Reshaping a nanobody against a YafQ family toxin

The starting design was a 122-residue nanobody that sat against a YafQ family toxin from a type II toxin-antitoxin system of the Terrabacteria group. Its CDR2 loop met a target strand, and its CDR3 loop lay across that strand and the neighbouring helices.

Target: MYLEADYAPAFRRDIKRLQKKHIDTKPLRDLIQLVLENSVESKETLRRRHMMHTLKGEWQGSYECHVANAGDWLIIWSETNELAYFQRTGSHDELFR

Starting nanobody: EVQLVESGGGLVQPGGSLTLSCAASGFTFSFAYMAWYRQAPGKKRELVAGIRRSGRTAYADSVKGRFTISRDNAKNSVYLQMNSLRAEDTAVYYCAADLLYLSLLFPETLYWGQGTLVTVSS

The predicted pose of the binder on its target:
Amino acid sequence: MYLEADYAPAFRRDIKRLQKKHIDTKPLRDLIQLVLENSVESKETLRRRHMMHTLKGEWQGSYECHVANAGDWLIIWSETNELAYFQRTGSHDELFR
Amino acid sequence: EVQLVESGGGLVQPGGSLTLSCAASGFTFSFAYMAWYRQAPGKKRELVAGIRRSGRTAYADSVKGRFTISRDNAKNSVYLQMNSLRAEDTAVYYCAADLLYLSLLFPETLYWGQGTLVTVSS
């Protein structure tokens, strides 16, 4: 069952930063689509191909994925049964410094 | 193929009302985020109102309290009730569809109708 999406103000600022750097956002859009699809297959793809796992500490209860196969590009979001809330995207240093 | 067909535009006096309609086909309407945008002469196209799958709505500040967006999933239709119209509301109004909820970040993912003209003048 498809989830609705919301995007935190910080996530919107992170997107603007990527766009200023002229980074291709297609991998991020594809990953967001997998999260929102919320099927057994899409969850398996997130786990296997994007290293999806849960976070601890200040991000307790949120998920993290690697957006692309290479480089230091992460995405953090949380879910309810009906909504995905996208919180941050960027390098490890940008998100966890 | 995605199709969006607007209707209900016309000439109306200030203070008047109009209801715009948008008939949708070619996608699962009930899952989509639907929106109305408008473009006045010489200006950029701007969001007027949006409605999520859940029925949750959002409005531009300039139209809050005057315009109401609604959807009828049984008729694959979205509506814009426009009340207390002003000259500055004169524009071509566009129905837009966001099938995967990506347009809030990536507006290029929207599908568009052909538009319907609303003219508010005495």

In CDR2, R52 formed a salt bridge with target D6, and both R52 and R53 hydrogen-bonded to the target's backbone. In CDR3, the backbone of Y101 bonded to target Y7. Hydrophobic side chains did the rest: L100 rested on target Q33, L102 on I32, L105 on Y7, F11 and I15, and F106 on T25 and R29.

Numbering ran sequentially along each chain, without an antibody scheme. Each variant carried mutations in the nanobody and was compared with the incumbent, the best design so far. Every verdict on binding was a prediction from a modelled interface, with neither structures nor outcomes measured.

1. The first variant, L104P with T109S, scored far above the starting design. Leucine 104 had only grazed target R12, whereas proline packed against target Y7 and may also have stiffened CDR3. Position 109 made no lasting contact either way, so proline was the likelier contributor, though it was not tested alone. Both mutations were carried forward.

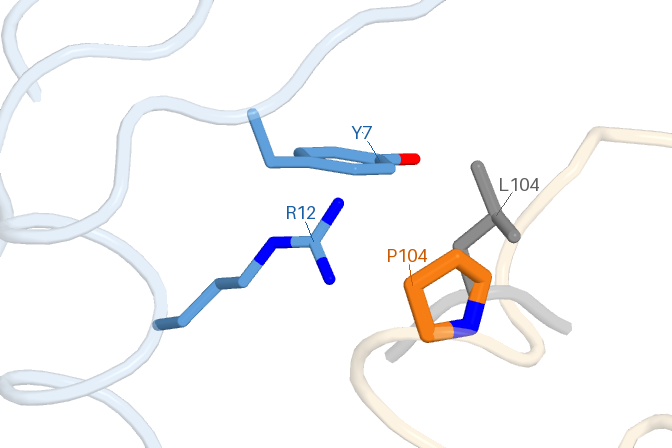
L104P beside target Y7 and R12, with the old side chain gray, the new one orange and target residues blue. Throughout, dashed lines are the polar contacts of just the one model drawn; only those that persist from model to model count as bonds in the text.

2. F106T was predicted to be very harmful. Phenylalanine had spanned target I15, T25 and R29, while threonine merely brushed I15 and Q19. Binder Y101 and P104 also lost hold of target Y7, suggesting that the large ring helped seat the whole loop.

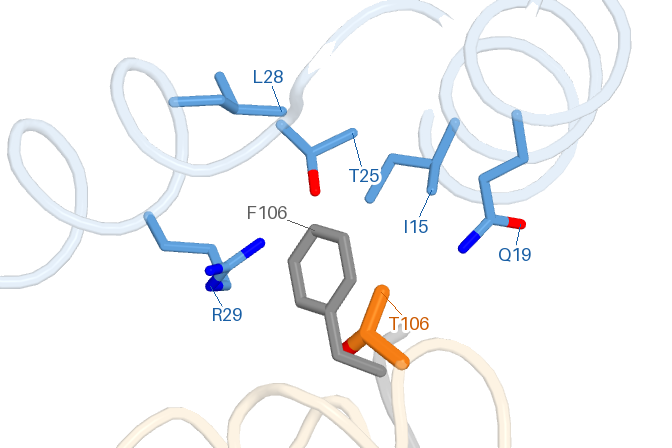
F106T among target I15, Q19, T25, L28 and R29.

3. Y101K with F106Y scored far below the incumbent. Y101 had packed against target A5 and Y7, and F106 against I15, T25 and R29. The variant could not be placed reliably, so its contacts were unknown, though both mutations made packing residues more polar.

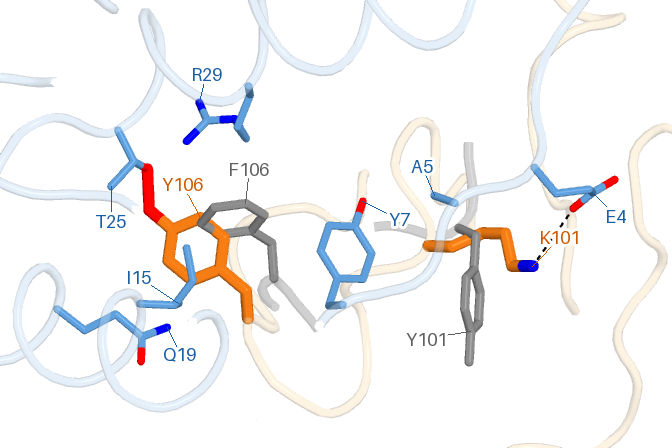
F106Y and Y101K near target A5, Y7, I15, T25 and R29.

4. L105I scored above the incumbent and replaced it. Isoleucine touched the same target residues as leucine: Y7, F11, R12 and I15. Nearby, binder F106 traded target I15 for L28, L102 reached target Q33, and E108 gained a salt bridge with target R29. Branching closer to the backbone may have adjusted how the loop lay.

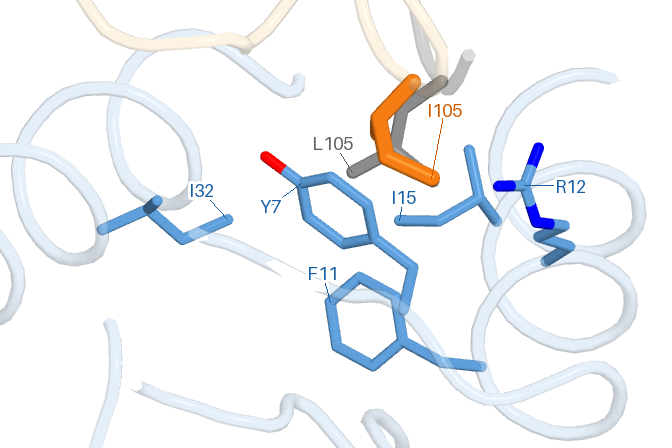
L105I among target Y7, F11, R12, I15 and I32.

5. Together, I105T and F106T were predicted to be very harmful. The original pair had covered a largely hydrophobic target patch including F11, I15 and L28. No dependable pose emerged for the threonines, which were probably too small and polar for that surface.

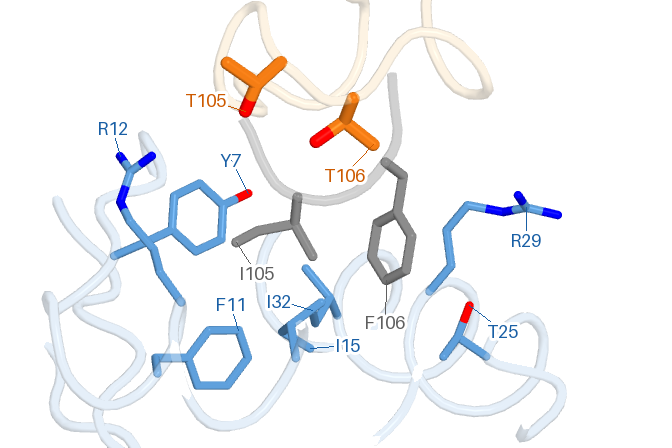
I105T and F106T, laid onto the earlier design's pose, near target Y7, F11, I15, T25 and R29.

6. A variant combining L100Y, P104Q and E108Y scored far below the incumbent. It replaced the leucine on target Y2 and Q33, the proline on Y7 and the acid paired with R29. Its placement was uncertain, and no single mutation could be blamed.

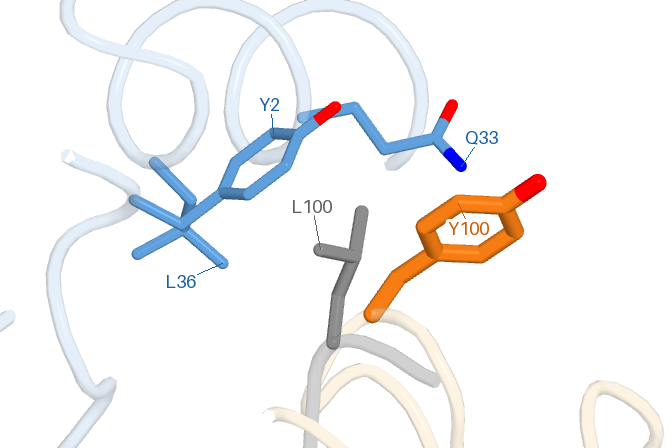
L100Y, laid onto the earlier design's pose, near target Y2, Q33 and L36.

7. S54A with L100F was predicted to be harmful. Position 54 only skimmed target E4 before and after. Phenylalanine kept leucine's contacts with target Y2 and Q33 and added L36 and E37, so the contacts did not explain the decline.

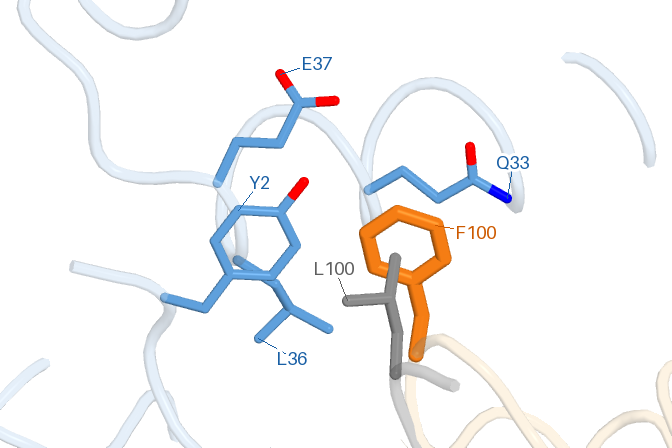
L100F beside target Y2, Q33, L36 and E37.

8. With R53H, L100V and F106Y, the design scored far below the incumbent. Histidine and valine both made new contacts, but tyrosine lay toward target I15 and Q19, away from L28 and R29. Binder E108 lost its salt bridge and Y101 its packing on target Y7, losses that may have outweighed the gains.

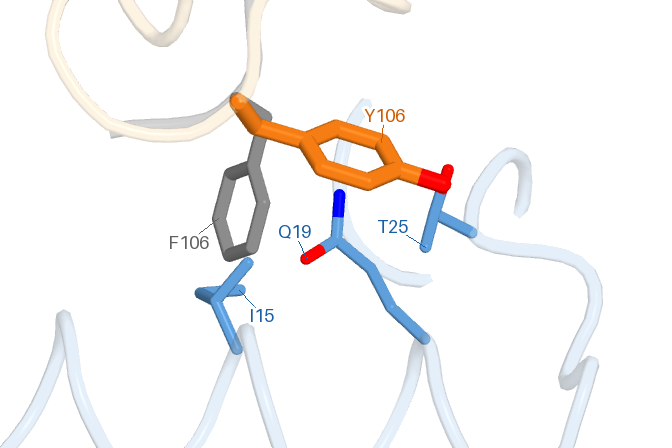
F106Y near target I15, Q19 and T25, with the old binder laid onto the new pose.

9. Y101H alone scored below the incumbent. Histidine preserved the backbone hydrogen bond to target Y7 but gave up the packing against A5 and Y7. The larger tyrosine ring apparently supplied something that the backbone bond could not.

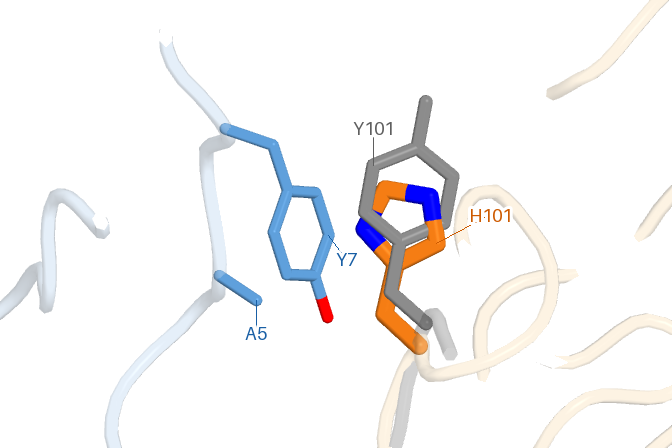
Y101H beside target A5 and Y7.

10. L100I with L102Y was predicted to be very harmful. Isoleucine retained only target Q33, and tyrosine met target L36 in place of R29, I32 and Q33. The pose shifted, and binder Y101 and P104 no longer packed against target Y7. Tyrosine was perhaps too bulky for the space leucine had filled.

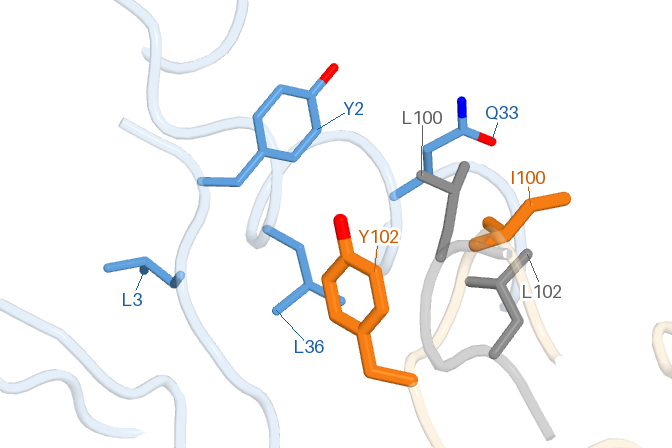
L102Y and L100I near target Y2, L3, Q33 and L36, with the old binder laid onto the new pose.

11. Pairing P104L with E108G gave a variant that scored far below the incumbent. The proline on target Y7 and the charge facing target R29 were both removed, and no trustworthy pose remained. Losing a proline while adding a glycine may also have loosened CDR3.

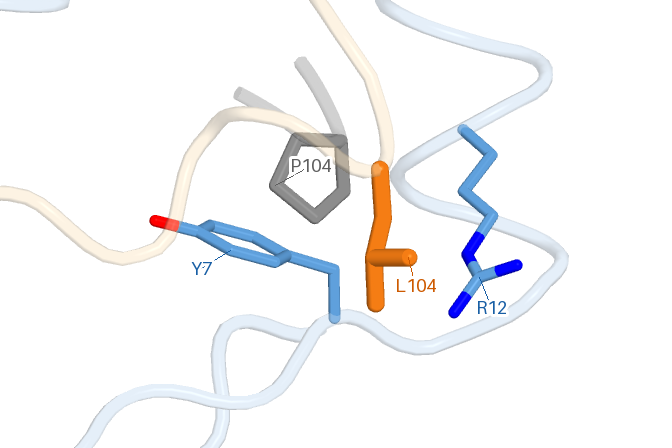
P104L beside target Y7 and R12.

12. E108R was predicted to be harmful. Glutamate had paired with target R29, whereas arginine found no stable partner. This single charge reversal suggested that an acid suited the position because it faced a positive side chain.

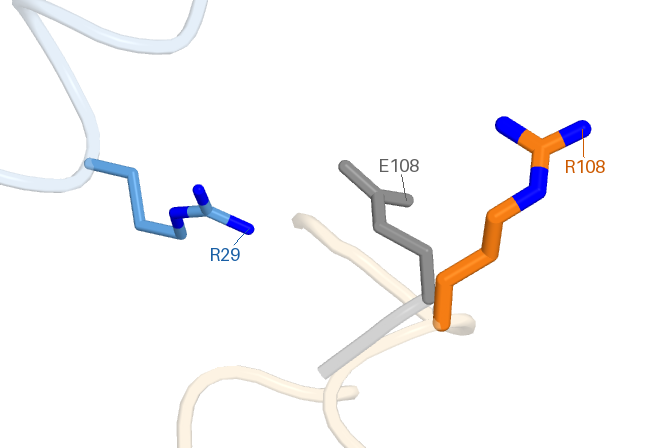
E108R near target R29.

13. F29G, L99K and E108D were together predicted to be helpful, and all three entered the incumbent. Binder positions 29, in CDR1, and 99 made no lasting target contact before or after. The shorter aspartate kept the salt bridge to target R29, binder S109 gained a hydrogen bond to that arginine, and R56 paired with target D6. Binder R53 lost its hold on target Y2 and E4, and L102 left target R29. The new polar contacts may have explained the gain, but no mutation was isolated.

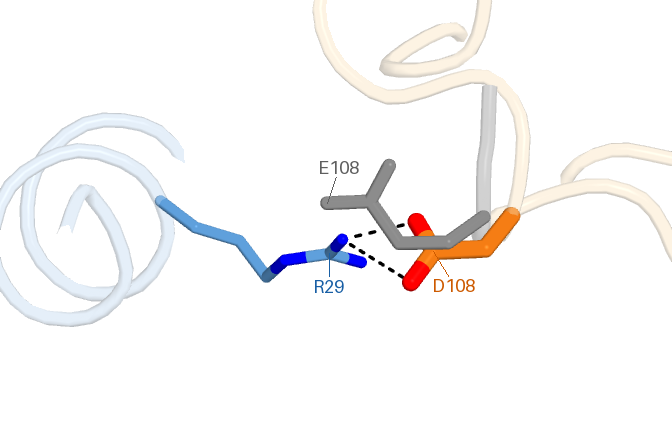
E108D near target R29.

14. The combination of R53S, Y101D and P104L scored below the new incumbent. Serine lost a faint contact with target Y2, while leucine still packed against target Y7. Aspartate bonded to the backbone of target A5 but, like histidine earlier, did not pack against Y7. Binder I105 also lost target F11, and S109 its bond to target R29, so the cost may have been spread out.

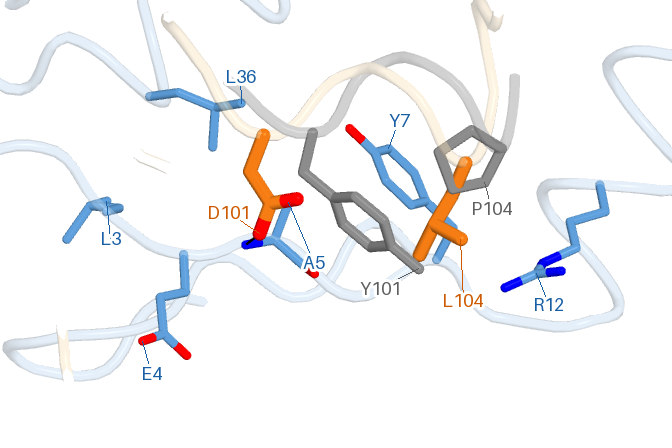
Y101D and P104L near target E4, A5, Y7 and R12.

15. R56H was predicted to be harmless, scoring about level with the incumbent, which stayed. The salt bridge to target D6 disappeared, but binder R53 paired with target E4 and F27 met target Y2, possibly in compensation.

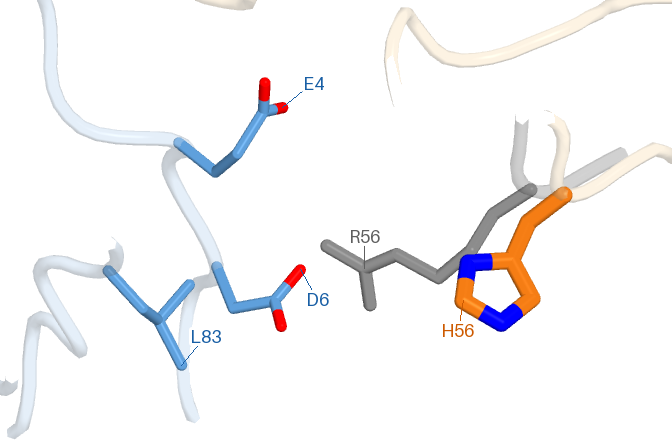
R56H near target E4, D6 and L83.

16. R53D, R56N and P104E together scored far below the incumbent. The old residues had grazed target Y2, paired with D6 and packed against Y7, respectively, and the new ones could not be located with confidence. Added negative charge near target E4 and D6 was a plausible cause.

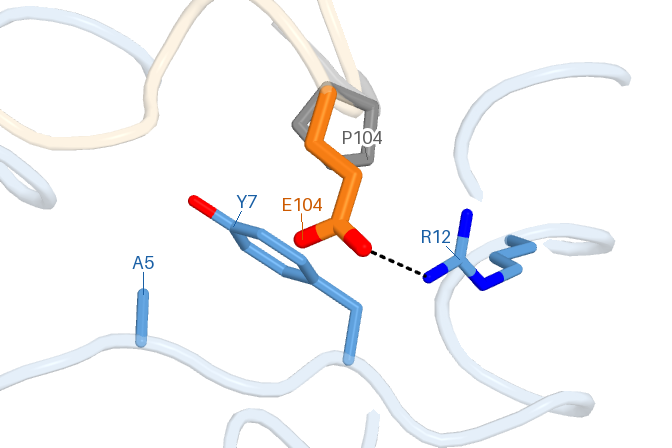
P104E near target A5, Y7 and R12.

17. R53I with L102D was predicted to be very harmful. R53 had hardly touched the target, but L102 had rested on target I32 and Q33. Without a reliable pose, the cost of burying a charge against that helix was only a likely explanation.

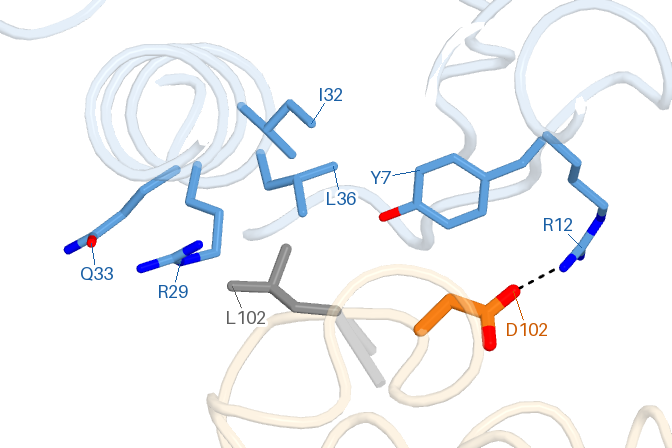
L102D among target Y7, R29, I32, Q33 and L36.

18. A variant with R52H, P104A and D108E scored below the incumbent. Histidine still touched target E4 but lost arginine's salt bridges to E4 and D6 and its bond to the A5 backbone. Alanine kept target Y7 and added a backbone bond to R12. Glutamate kept target R29, though binder S109 let go of it. The losses at 52 offered the simplest explanation, without proving it.

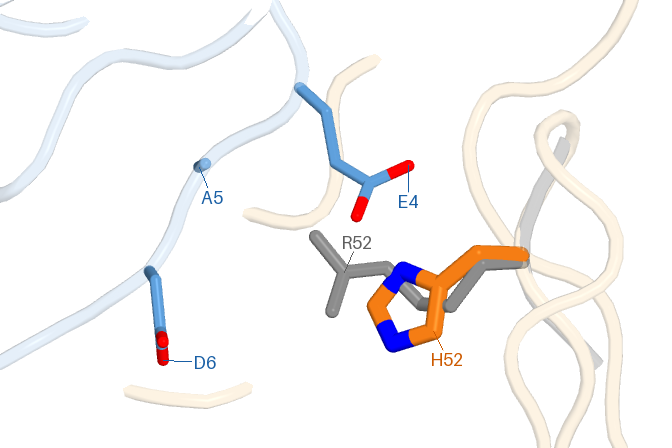
R52H beside target E4, A5 and D6.

The best design was variant 13, carrying F29G, L99K, L104P, L105I, E108D and T109S. It scored far above the start, and its interface was predicted with confidence.

Final nanobody: EVQLVESGGGLVQPGGSLTLSCAASGFTGSFAYMAWYRQAPGKKRELVAGIRRSGRTAYADSVKGRFTISRDNAKNSVYLQMNSLRAEDTAVYYCAADKLYLSPIFPDSLYWGQGTLVTVSS

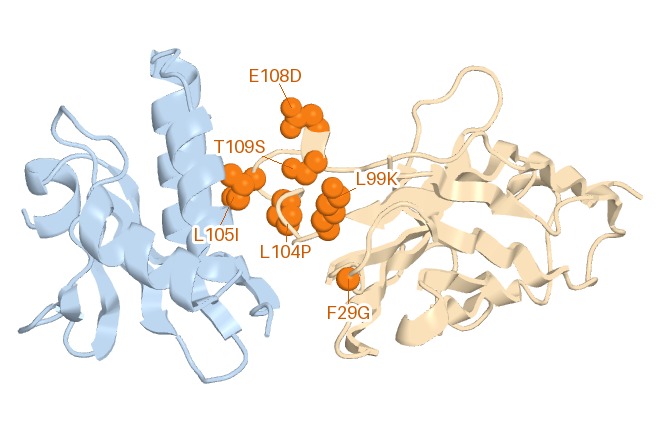
The final complex, with the target pale blue, the binder pale orange and side chains that differ from the start as orange spheres.

The predictions favored a closely fitted hydrophobic CDR3. That meant tyrosine at 101 against target A5 and Y7, proline at 104 on Y7, isoleucine at 105 on Y7, F11 and I15, and phenylalanine at 106 on T25, L28 and R29. Leucines at 100 and 102 covered target Y2, I32 and Q33, although their replacements were only tested alongside other mutations.

Around that core, the predictions favored complementary polar groups: arginine at 52 facing target E4 and D6, serine at 54 bonding to E4, and an acid at 108 facing target R29, supported by serine at 109. The salt bridge from binder R56 appeared dispensable. The changes to avoid were smaller, more polar residues at 101 or 106 and a positive charge at 108. With less certainty, the predictions also disfavored aromatic bulk at 100 or 102, a charge at 102, and new acids near the target's acidic strand.